The surface this binder covers is made of strands, loops and a short stretch of helix, with nonpolar patches set among charged side chains. It belongs to a DUF2188 domain-containing protein from Rhizobium, and the sequence used may be just one domain of it. The binder is a helical minibinder of 93 residues. All structures and effects described here come from structure prediction, and no binding was measured.

Target sequence: MQYKEGVSFIAKREVFHSSPSQEGWKVTSGGKTISTHKTQAEAEGAATAAGRAAHNKGALAQAVLHRSDGTIREERTYGDDPRKTPG

Starting binder: SKEAIFRRQLNEVINLLEKVAKKTGDKTMLKLVKKAKKASLKKKVKLLRKLAKRAMKLRYRNIENYDELVFVQNNADHLAKKVKKFLKKKAAQ

In silico complex, binder last:
């Protein structure tokens, strides 16, 4: 029998990815495309704006800015960042 | 009891870390998970912190699992801090 009050998972960090798409660039969150853009710069602006907006509403958020080859160029964290200061 | 609840929560997070470790194929994470399953409460806390650090290292090398690695790291680190506070409070009594 498992406890009904299992792990009290913390609020999900909202992660906004700006990444390449077939005809340009996209912003995704939770596996869903939330916007599309012609340029990398426009997608990066949208991803960071989405992260900041989510944080302004009280969420933990992150923008993940990808290069054209799909690798990560930059990460921006809004709210607590246990990755940088665990102690 | 509060300790029993924390033990179960730690085990649930360790199981999540195991799933991610298998998805990534990371042998270091798998070894740490095996250790954490057998560890005392205090050792589980330390190992969760190590596992969280490993997950964050992997996110750049395993981009397809980026969101899941961040999720398990956030929960492992959060729970480890919570249990550590509990253990400190108990030791001070």
């Amino acid at each position: 029998m498992q406890y009904k009050e299992g792990v009290s998972f913390i609020a999900k960090r909202e992660v906004f990815h700006s990444s390449p798409s077939q005809e340009g660039w996209k912003v995704t969150s939770g596996g869903k495309t939330i916007s599309t853009h012609k340029t990398q710069a426009e997608a990066e602006g949208a991803a960071t704006a989405a992260g900041r907006a989510a944080h302004n509403k009280g969420a933990l958020a992150q923008a993940v800015l990808h290069r054209s080859d799909g690798t990560i160029r930059e990460e921006r964290t809004y709210g607590d960042d246990p990755r940088k200061t665990p102690g | 009891s509060k300790e029993a609840i924390f033990r179960r929560q730690l085990n649930e997070v360790i199981n999540l870390l195991e799933k991610v470790a298998k998805k990534t194929g990371d042998k270091t994470m798998l070894k740490l998970v095996k250790k954490a399953k057998k560890a005392s409460l205090k050792k589980k806390v330390k190992l969760l912190r190590k596992l969280a650090k490993r997950a964050m290292k992997l996110r750049y090398r395993n981009i397809e699992n980026y969101d899941e690695l961040v999720f398990v790291q956030n929960n492992a680190d959060h729970l480890a801090k919570k249990v550590k506070k509990f253990l400190k409070k108990k030791a001070a009594q």

In the starting model, Tyr66 in the binder's fourth helix lies across target Val15, His17, Val64, Ile72 and Glu75. Binder Arg59 and Tyr60 also meet that glutamate, while binder Asn75 rests against target Phe9 and Ile10. Every replacement below is in the binder. Each design is built on and compared with the reference, the best design up to that point, beginning with the starting binder.

Arg8Lys with Asp77Glu leaves computed binding about level, and the reference stays. In the first helix, Lys8 gives up the arginine's contact with target Tyr3. In the fourth, the longer Glu77 settles against target Pro82 and Arg83, where the aspartate only grazed Pro82 and Pro86. The changes may cancel, or both may be minor.

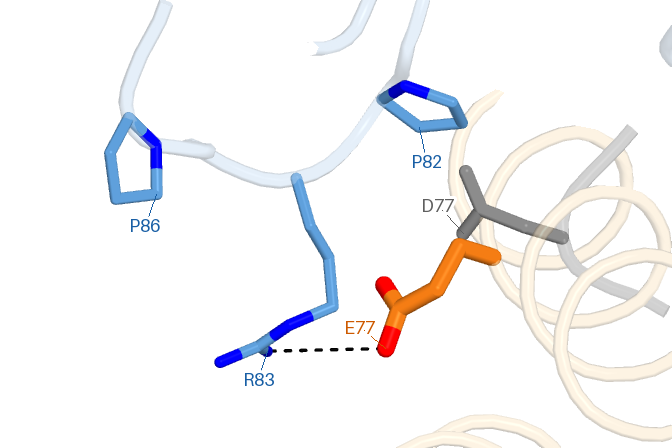
Asp77Glu near target Pro82, Arg83 and Pro86, with the old side chain in gray, the new one in orange and target residues in blue. Dashes in these pictures mark polar contacts in a single prediction; the text goes by what most predictions agree on, which may be fewer bonds.

Tyr60Arg makes the modelled interaction stronger and becomes the reference. This residue sits in the loop before the fourth helix, against target Ile72 and Glu75. Arginine keeps both contacts, makes a salt bridge to Glu75 where tyrosine made a hydrogen bond, and hydrogen-bonds to the Ile72 backbone. An aliphatic chain may fit here better than a ring, and the gain need not come from the charge.

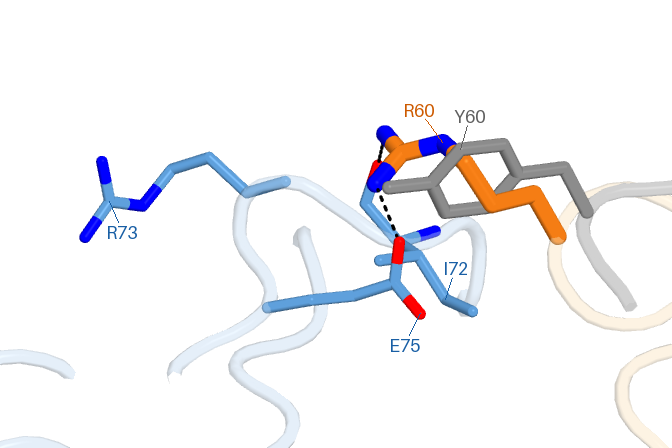
Tyr60Arg with target Ile72, Arg73 and Glu75.

With Gln9Arg and Tyr66Trp, computed binding goes down sharply, and both are dropped. The binder can no longer be placed reliably on the target. Gln9 has no lasting contact in the reference, whereas Tyr66 fills a broad patch on the target's strands and hydrogen-bonds to target Glu75. The bulkier tryptophan, which lacks the hydroxyl, is the likelier cause, though it is not tested alone.

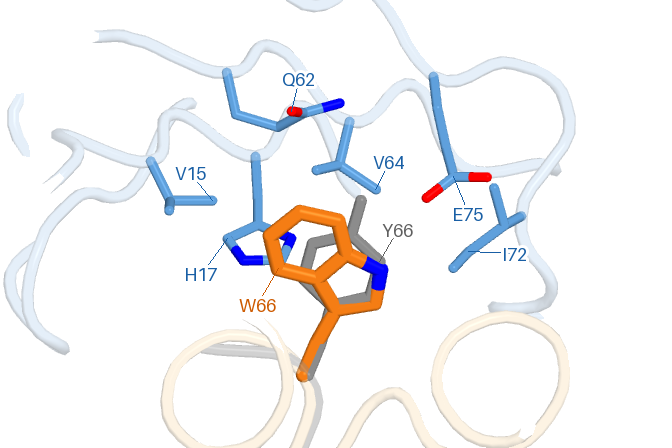
Tyr66Trp, laid onto the earlier design's pose, with target Val15, His17, Gln62, Val64, Ile72 and Glu75.

Met56Gln plus Gln73Val is inferior by the score and is set aside. Met56, in the third helix, leans on target Arg83, and Gln73, in the fourth, brushes target Pro82. Neither new residue holds a contact, and the binder shifts. Losing touch with this target loop may matter, but the two effects cannot be separated.

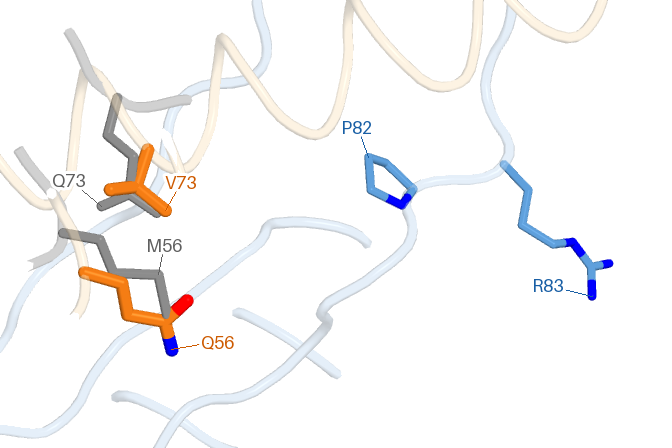
Met56Gln and Gln73Val beside target Pro82 and Arg83.

Glu12Ser is predicted to be harmless, and the reference is unchanged. The glutamate, in the first helix, has no regular partner, while the serine touches target Phe9. So small a side chain probably buries too little of the ring to count.

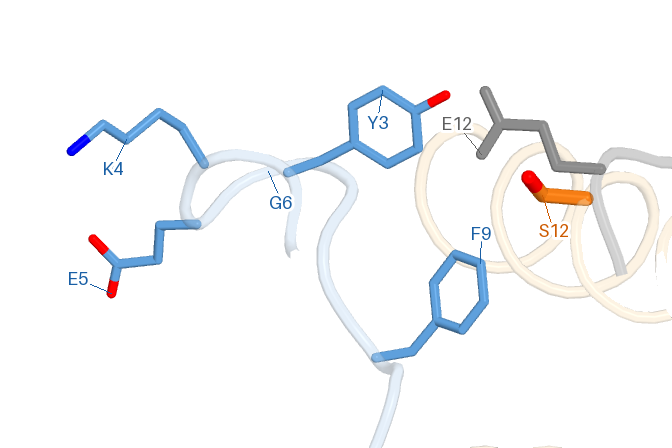
Glu12Ser with target Tyr3, Lys4, Glu5, Gly6 and Phe9.

The modelled interaction gets weaker with Asn75Lys, which is not kept. Asparagine sits against target Phe9 and Ile10, but lysine finds no stable contact. The binder moves, parting its Val13 from target Phe9 and its Arg60 from target Ile72. A long, charged side chain seems poorly suited to this close, largely nonpolar spot.

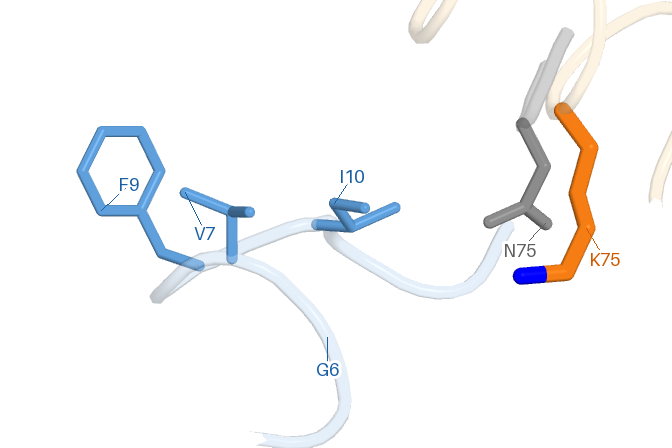
Asn75Lys with target Gly6, Val7, Phe9 and Ile10.

Arg61Lys together with His78Leu is superior by the score, and both enter the reference. Loop position 61 stays clear of the target with either residue. In the fourth helix, His78 touches target Ile10, whereas Leu78 lies against target Phe9, a natural partner for a nonpolar side chain. The binder also resettles, letting its Asp77 pair with target Arg83 and its Tyr66 hydrogen-bond to target Gln62. Leucine is a plausible source of the gain, though it is not isolated.

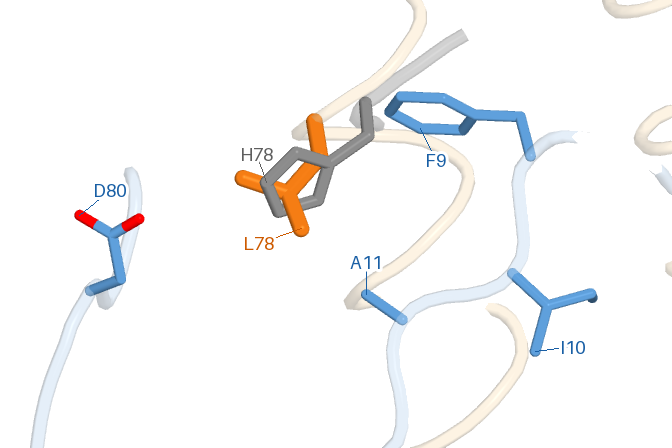
His78Leu with target Phe9, Ile10, Ala11 and Asp80.

Asn75Val with Leu79Trp is predicted to be very harmful, so neither is retained. Valine still touches target Ile10 but cannot make the asparagine's hydrogen bond to the backbone of target Ala11. Trp79 meets target Phe9 as the leucine does, yet binder Leu78 and Lys82 lose their hold on that ring. The missing bond, crowding by tryptophan, or both could be responsible.

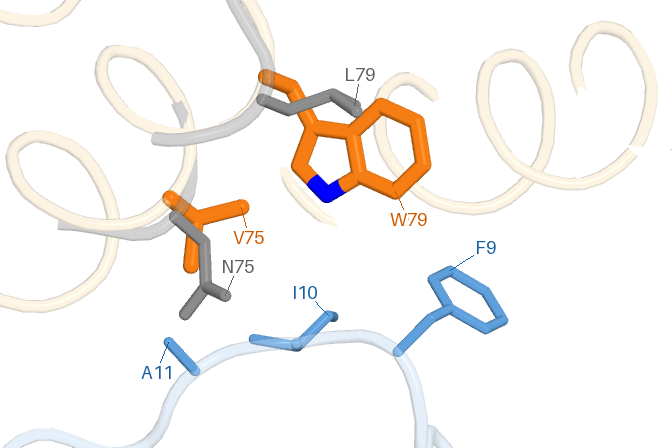
Asn75Val and Leu79Trp with target Phe9, Ile10 and Ala11.

Computed binding goes up with Asn74Asp, giving a new reference. The asparagine, in the fourth helix, only skims target Arg13 and Asp80. Aspartate is nearly the same shape, but its negative charge makes a salt bridge with Arg13, the likely reason for the gain. Binder Val70 also comes to rest on that arginine, while the bridge from binder Asp77 to target Arg83 disappears.

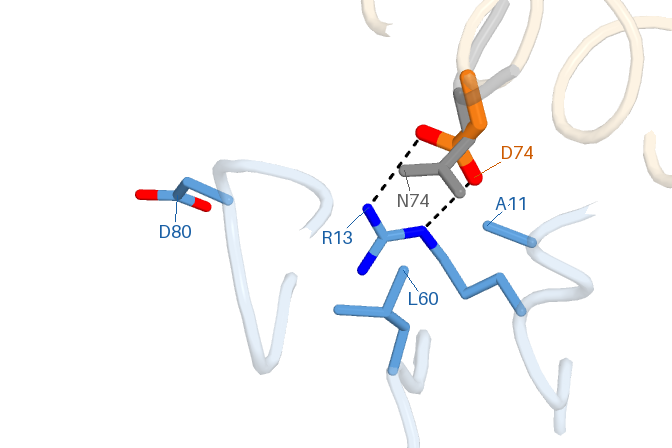
Asn74Asp with target Ala11, Arg13, Leu60 and Asp80.

Asp67Gln and Phe71Met together weaken the modelled interaction and are discarded. Gln67 stays on target Val15 but trades the aspartate's hydrogen bond to target His17 for one to the backbone of target Arg13. The Phe71 ring contacts target Tyr3, Ile10 and Lys12, whereas methionine only grazes Ile10 and Ala11. The binder shifts, and either loss in its fourth helix could explain the decline.

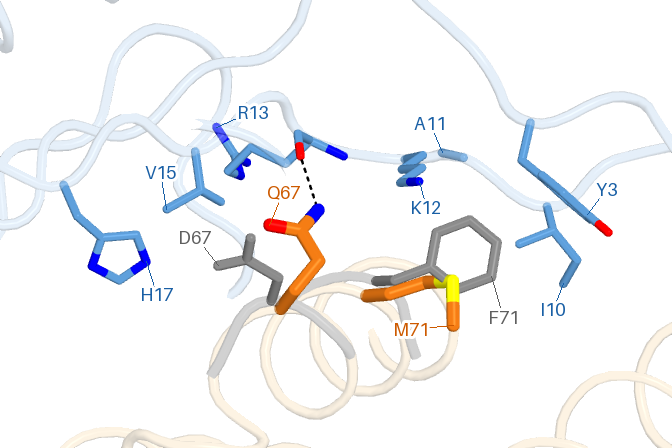
Phe71Met and Asp67Gln with target Tyr3, Ile10, Ala11, Lys12, Arg13, Val15 and His17.

The combination of Lys23Arg, Arg60Met, Tyr66Thr and Lys81Ala is far inferior by the score and goes no further. The prediction finds no dependable binding position. Lys23 is only at the fringe, near target Met1, but Arg60 and Lys81 form salt bridges with target Glu75 and Asp81, which their replacements cannot make. Threonine is also much too short to cover the Tyr66 patch. That loss is a strong suspect, although the blame cannot be divided.

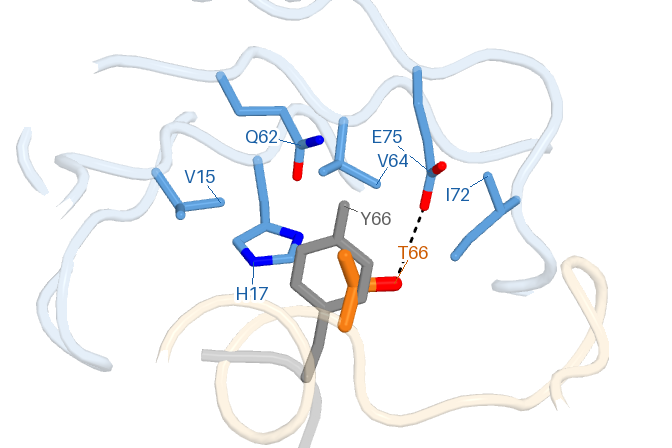
Tyr66Thr with target Val15, His17, Gln62, Val64, Ile72 and Glu75.

With Arg59Lys and Asp77Phe, computed binding goes down, and the reference stands. Lys59, in the third helix, preserves the salt bridge to target Glu75. Phe77 finds no partner where the aspartate just reaches target Pro82. The binder moves, and its Arg60 loses the hydrogen bond to the target Ile72 backbone. Lysine may hold the geometry less well than arginine, or the unpartnered ring may be the problem.

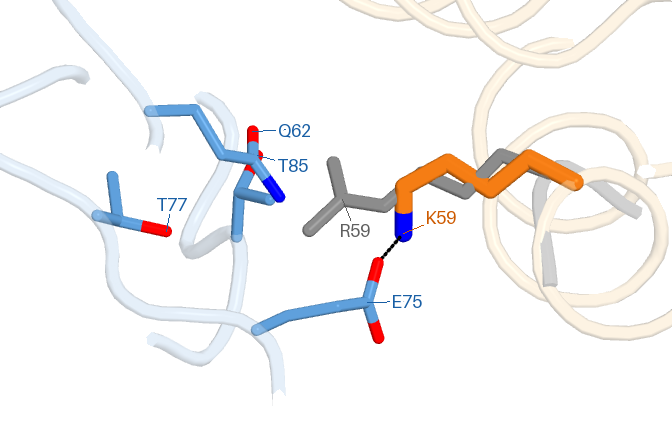
Arg59Lys with target Gln62, Glu75, Thr77 and Thr85.

Arg59Phe by itself makes the modelled interaction much weaker and is rejected. The salt bridge to target Glu75 vanishes, and the ring makes no lasting contact in its place. As the binder shifts, its Arg60 also stops lying against Glu75. This suggests that the positive charge at position 59 helps hold the neighboring loop on the target.

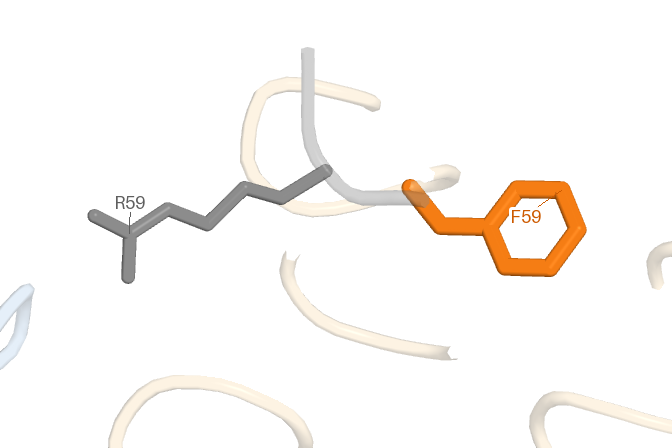
Arg59Phe, with the old binder laid onto the new pose and no target residue close enough to be drawn.

Arg60Ile leaves the score about where it is, so arginine stays. Although the binder shifts, isoleucine still lies against target Ile72 and Glu75, without the salt bridge or the backbone hydrogen bond. Unlike its neighbor at 59, position 60 appears to depend more on nonpolar fit than on charge.

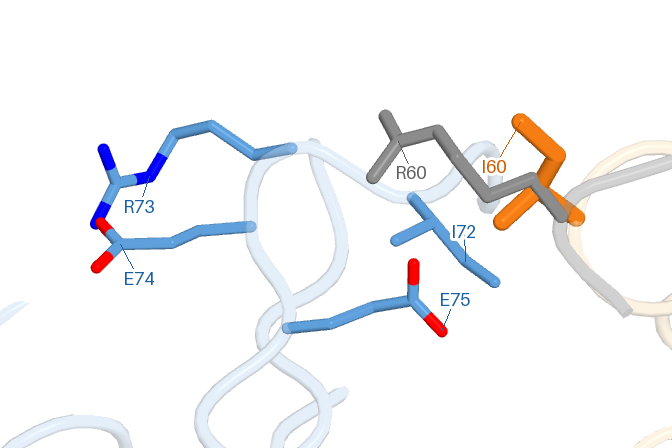
Arg60Ile with target Ile72, Arg73, Glu74 and Glu75.

Computed binding holds steady with Glu12Leu, which is not adopted. Leucine touches target Gly6, where glutamate brushes target Val7 and Ser8, and binder Gln9 loses a hydrogen bond to Ser8. With acidic, small and nonpolar residues all faring alike, position 12 looks peripheral.

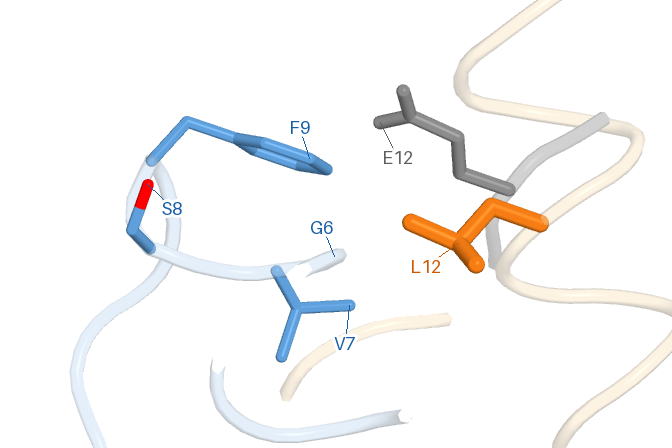
Glu12Leu with target Gly6, Val7, Ser8 and Phe9.

For Val70Ser with Phe71Leu, the modelled interaction is much weaker, and the pair is dropped. Ser70 hydrogen-bonds to target Gln62 but gives up the valine's contact with target Arg13. Leu71 only skims the target from Ile10 to Arg13 and misses Tyr3, which the phenylalanine reaches. The new polar bond apparently cannot make up for the lost nonpolar contact.

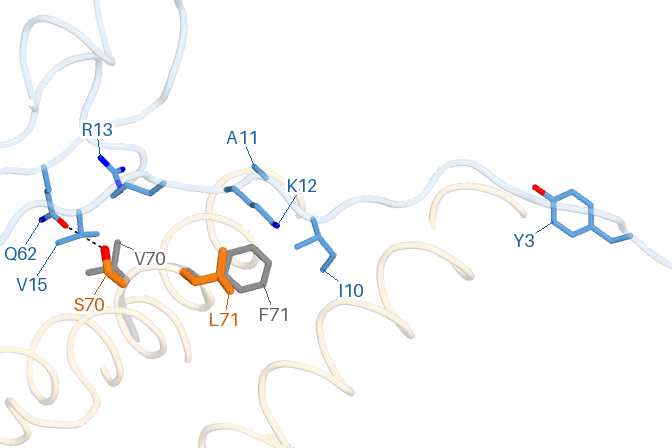
Phe71Leu and Val70Ser with target Tyr3, Ile10, Ala11, Lys12, Arg13, Val15 and Gln62.

Ile63Thr plus Asp67Leu sends computed binding far down, and neither is carried forward. In the binder's loop, Thr63 keeps the isoleucine's contact with target Ile72 but not with Thr71. Leu67 still touches target Val15 but has no polar group for target His17. Both designs that remove this hydrogen bond decline, which points to Asp67, though each has a second replacement.

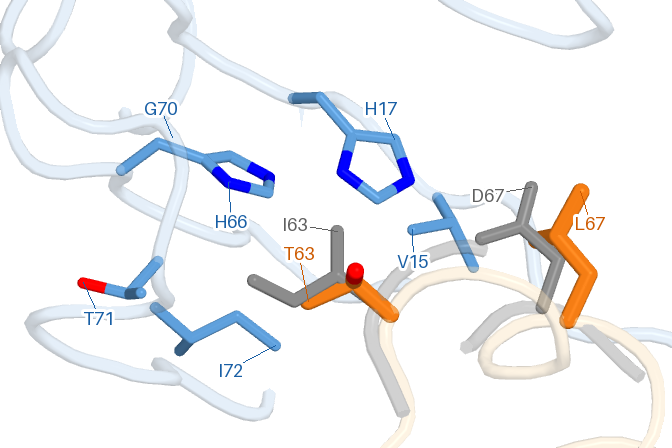
Ile63Thr and Asp67Leu with target Val15, His17, His66, Gly70, Thr71 and Ile72.

Met56Lys, Ile63Ser, Asn65Phe and Lys81Arg are together predicted to be helpful, and all four join the reference. Positions 56 and 65 hold no contact before or after, and Ser63 only brushes target His66, Gly70 and Ile72, so the isoleucine's close fit seems dispensable. Arg81 gives up the lysine's salt bridge to target Asp81, instead lying along target Arg83 and Lys84 and hydrogen-bonding to the Arg83 backbone. Binder Phe6 and Val13 also reach target Phe9 and Ile10, respectively. These contacts may account for the gain, but no single replacement can be credited.

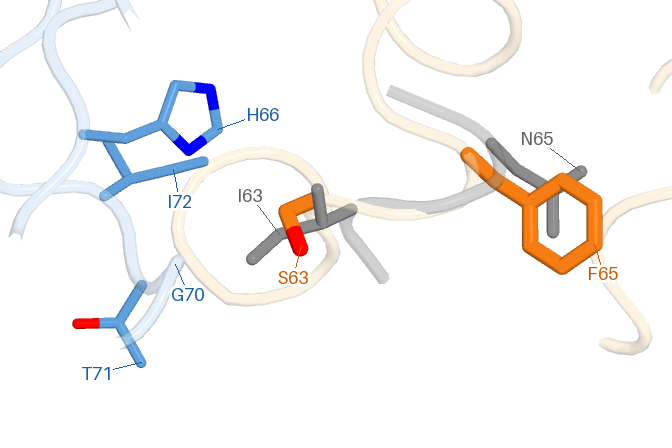
Ile63Ser and Asn65Phe with target His66, Gly70, Thr71 and Ile72.

Arg59His, Phe71Asn, Leu78Ala and Arg81His together lower computed binding greatly and are not kept. His59 offers target Glu75 a hydrogen bond in place of a salt bridge, and Asn71 loses the ring's contact with target Ile10. Ala78 reaches target Phe9 but no longer Ile10 or Pro82. His81 keeps its hold on target Arg83 but misses Lys84. The binder shifts, and the cost may be spread over several of these smaller side chains.

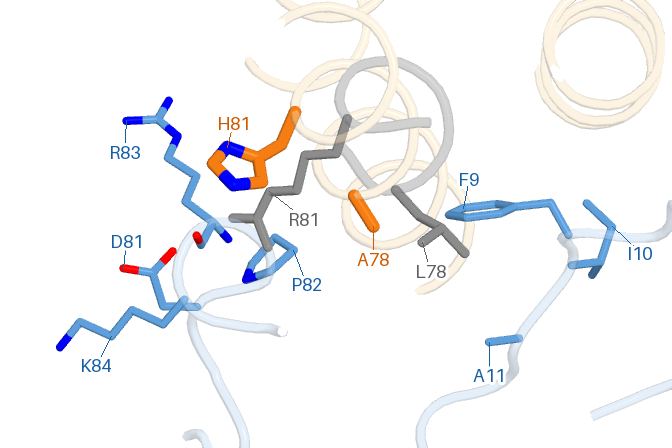
Arg81His and Leu78Ala with target Phe9, Ile10, Ala11, Asp81, Pro82, Arg83 and Lys84.

The best design overall carries Met56Lys, Tyr60Arg, Arg61Lys, Ile63Ser, Asn65Phe, Asn74Asp, His78Leu and Lys81Arg. It is far superior to the starting binder by the score, and its interface is predicted with confidence.

Final binder: SKEAIFRRQLNEVINLLEKVAKKTGDKTMLKLVKKAKKASLKKKVKLLRKLAKRAKKLRRKNSEFYDELVFVQDNADLLARKVKKFLKKKAAQ

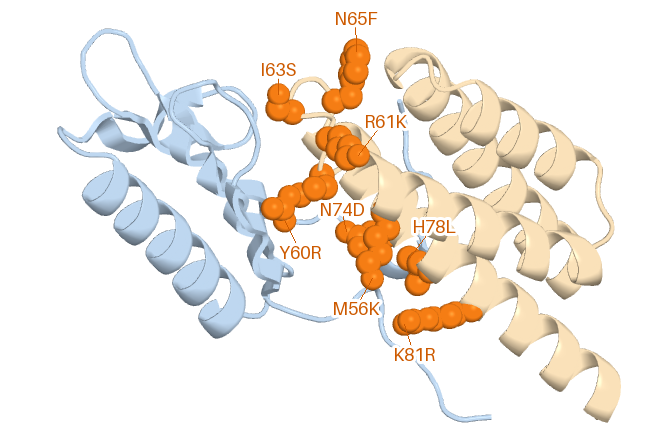
The whole final complex, with the target in pale blue, the binder in pale orange and side chains that differ from the start as orange spheres.

Against this target, the predictions favor a binder whose fourth helix and preceding residues carry most of the interface. The clearest preferences, from single replacements, are arginine at binder position 59 to pair with target Glu75, aspartate at 74 to pair with target Arg13, and arginine or isoleucine at 60 to lie against target Ile72 and Glu75. At 75 they favor the compact asparagine, which can bond to the target backbone.

Evidence from combined replacements supports Tyr66 on the target's strands, Asp67 at target His17, Val70 against target Arg13, and Phe71, Leu78 and Leu79 around target Phe9 and Ile10. Binder Arg81 is favored along the target loop at Arg83 and Lys84, while position 12 is tolerant. The predictions argue against losing the charge at 59 or putting lysine at 75 and, less directly, against resizing Tyr66, removing the bond from Asp67 to target His17, or giving up the ring at 71.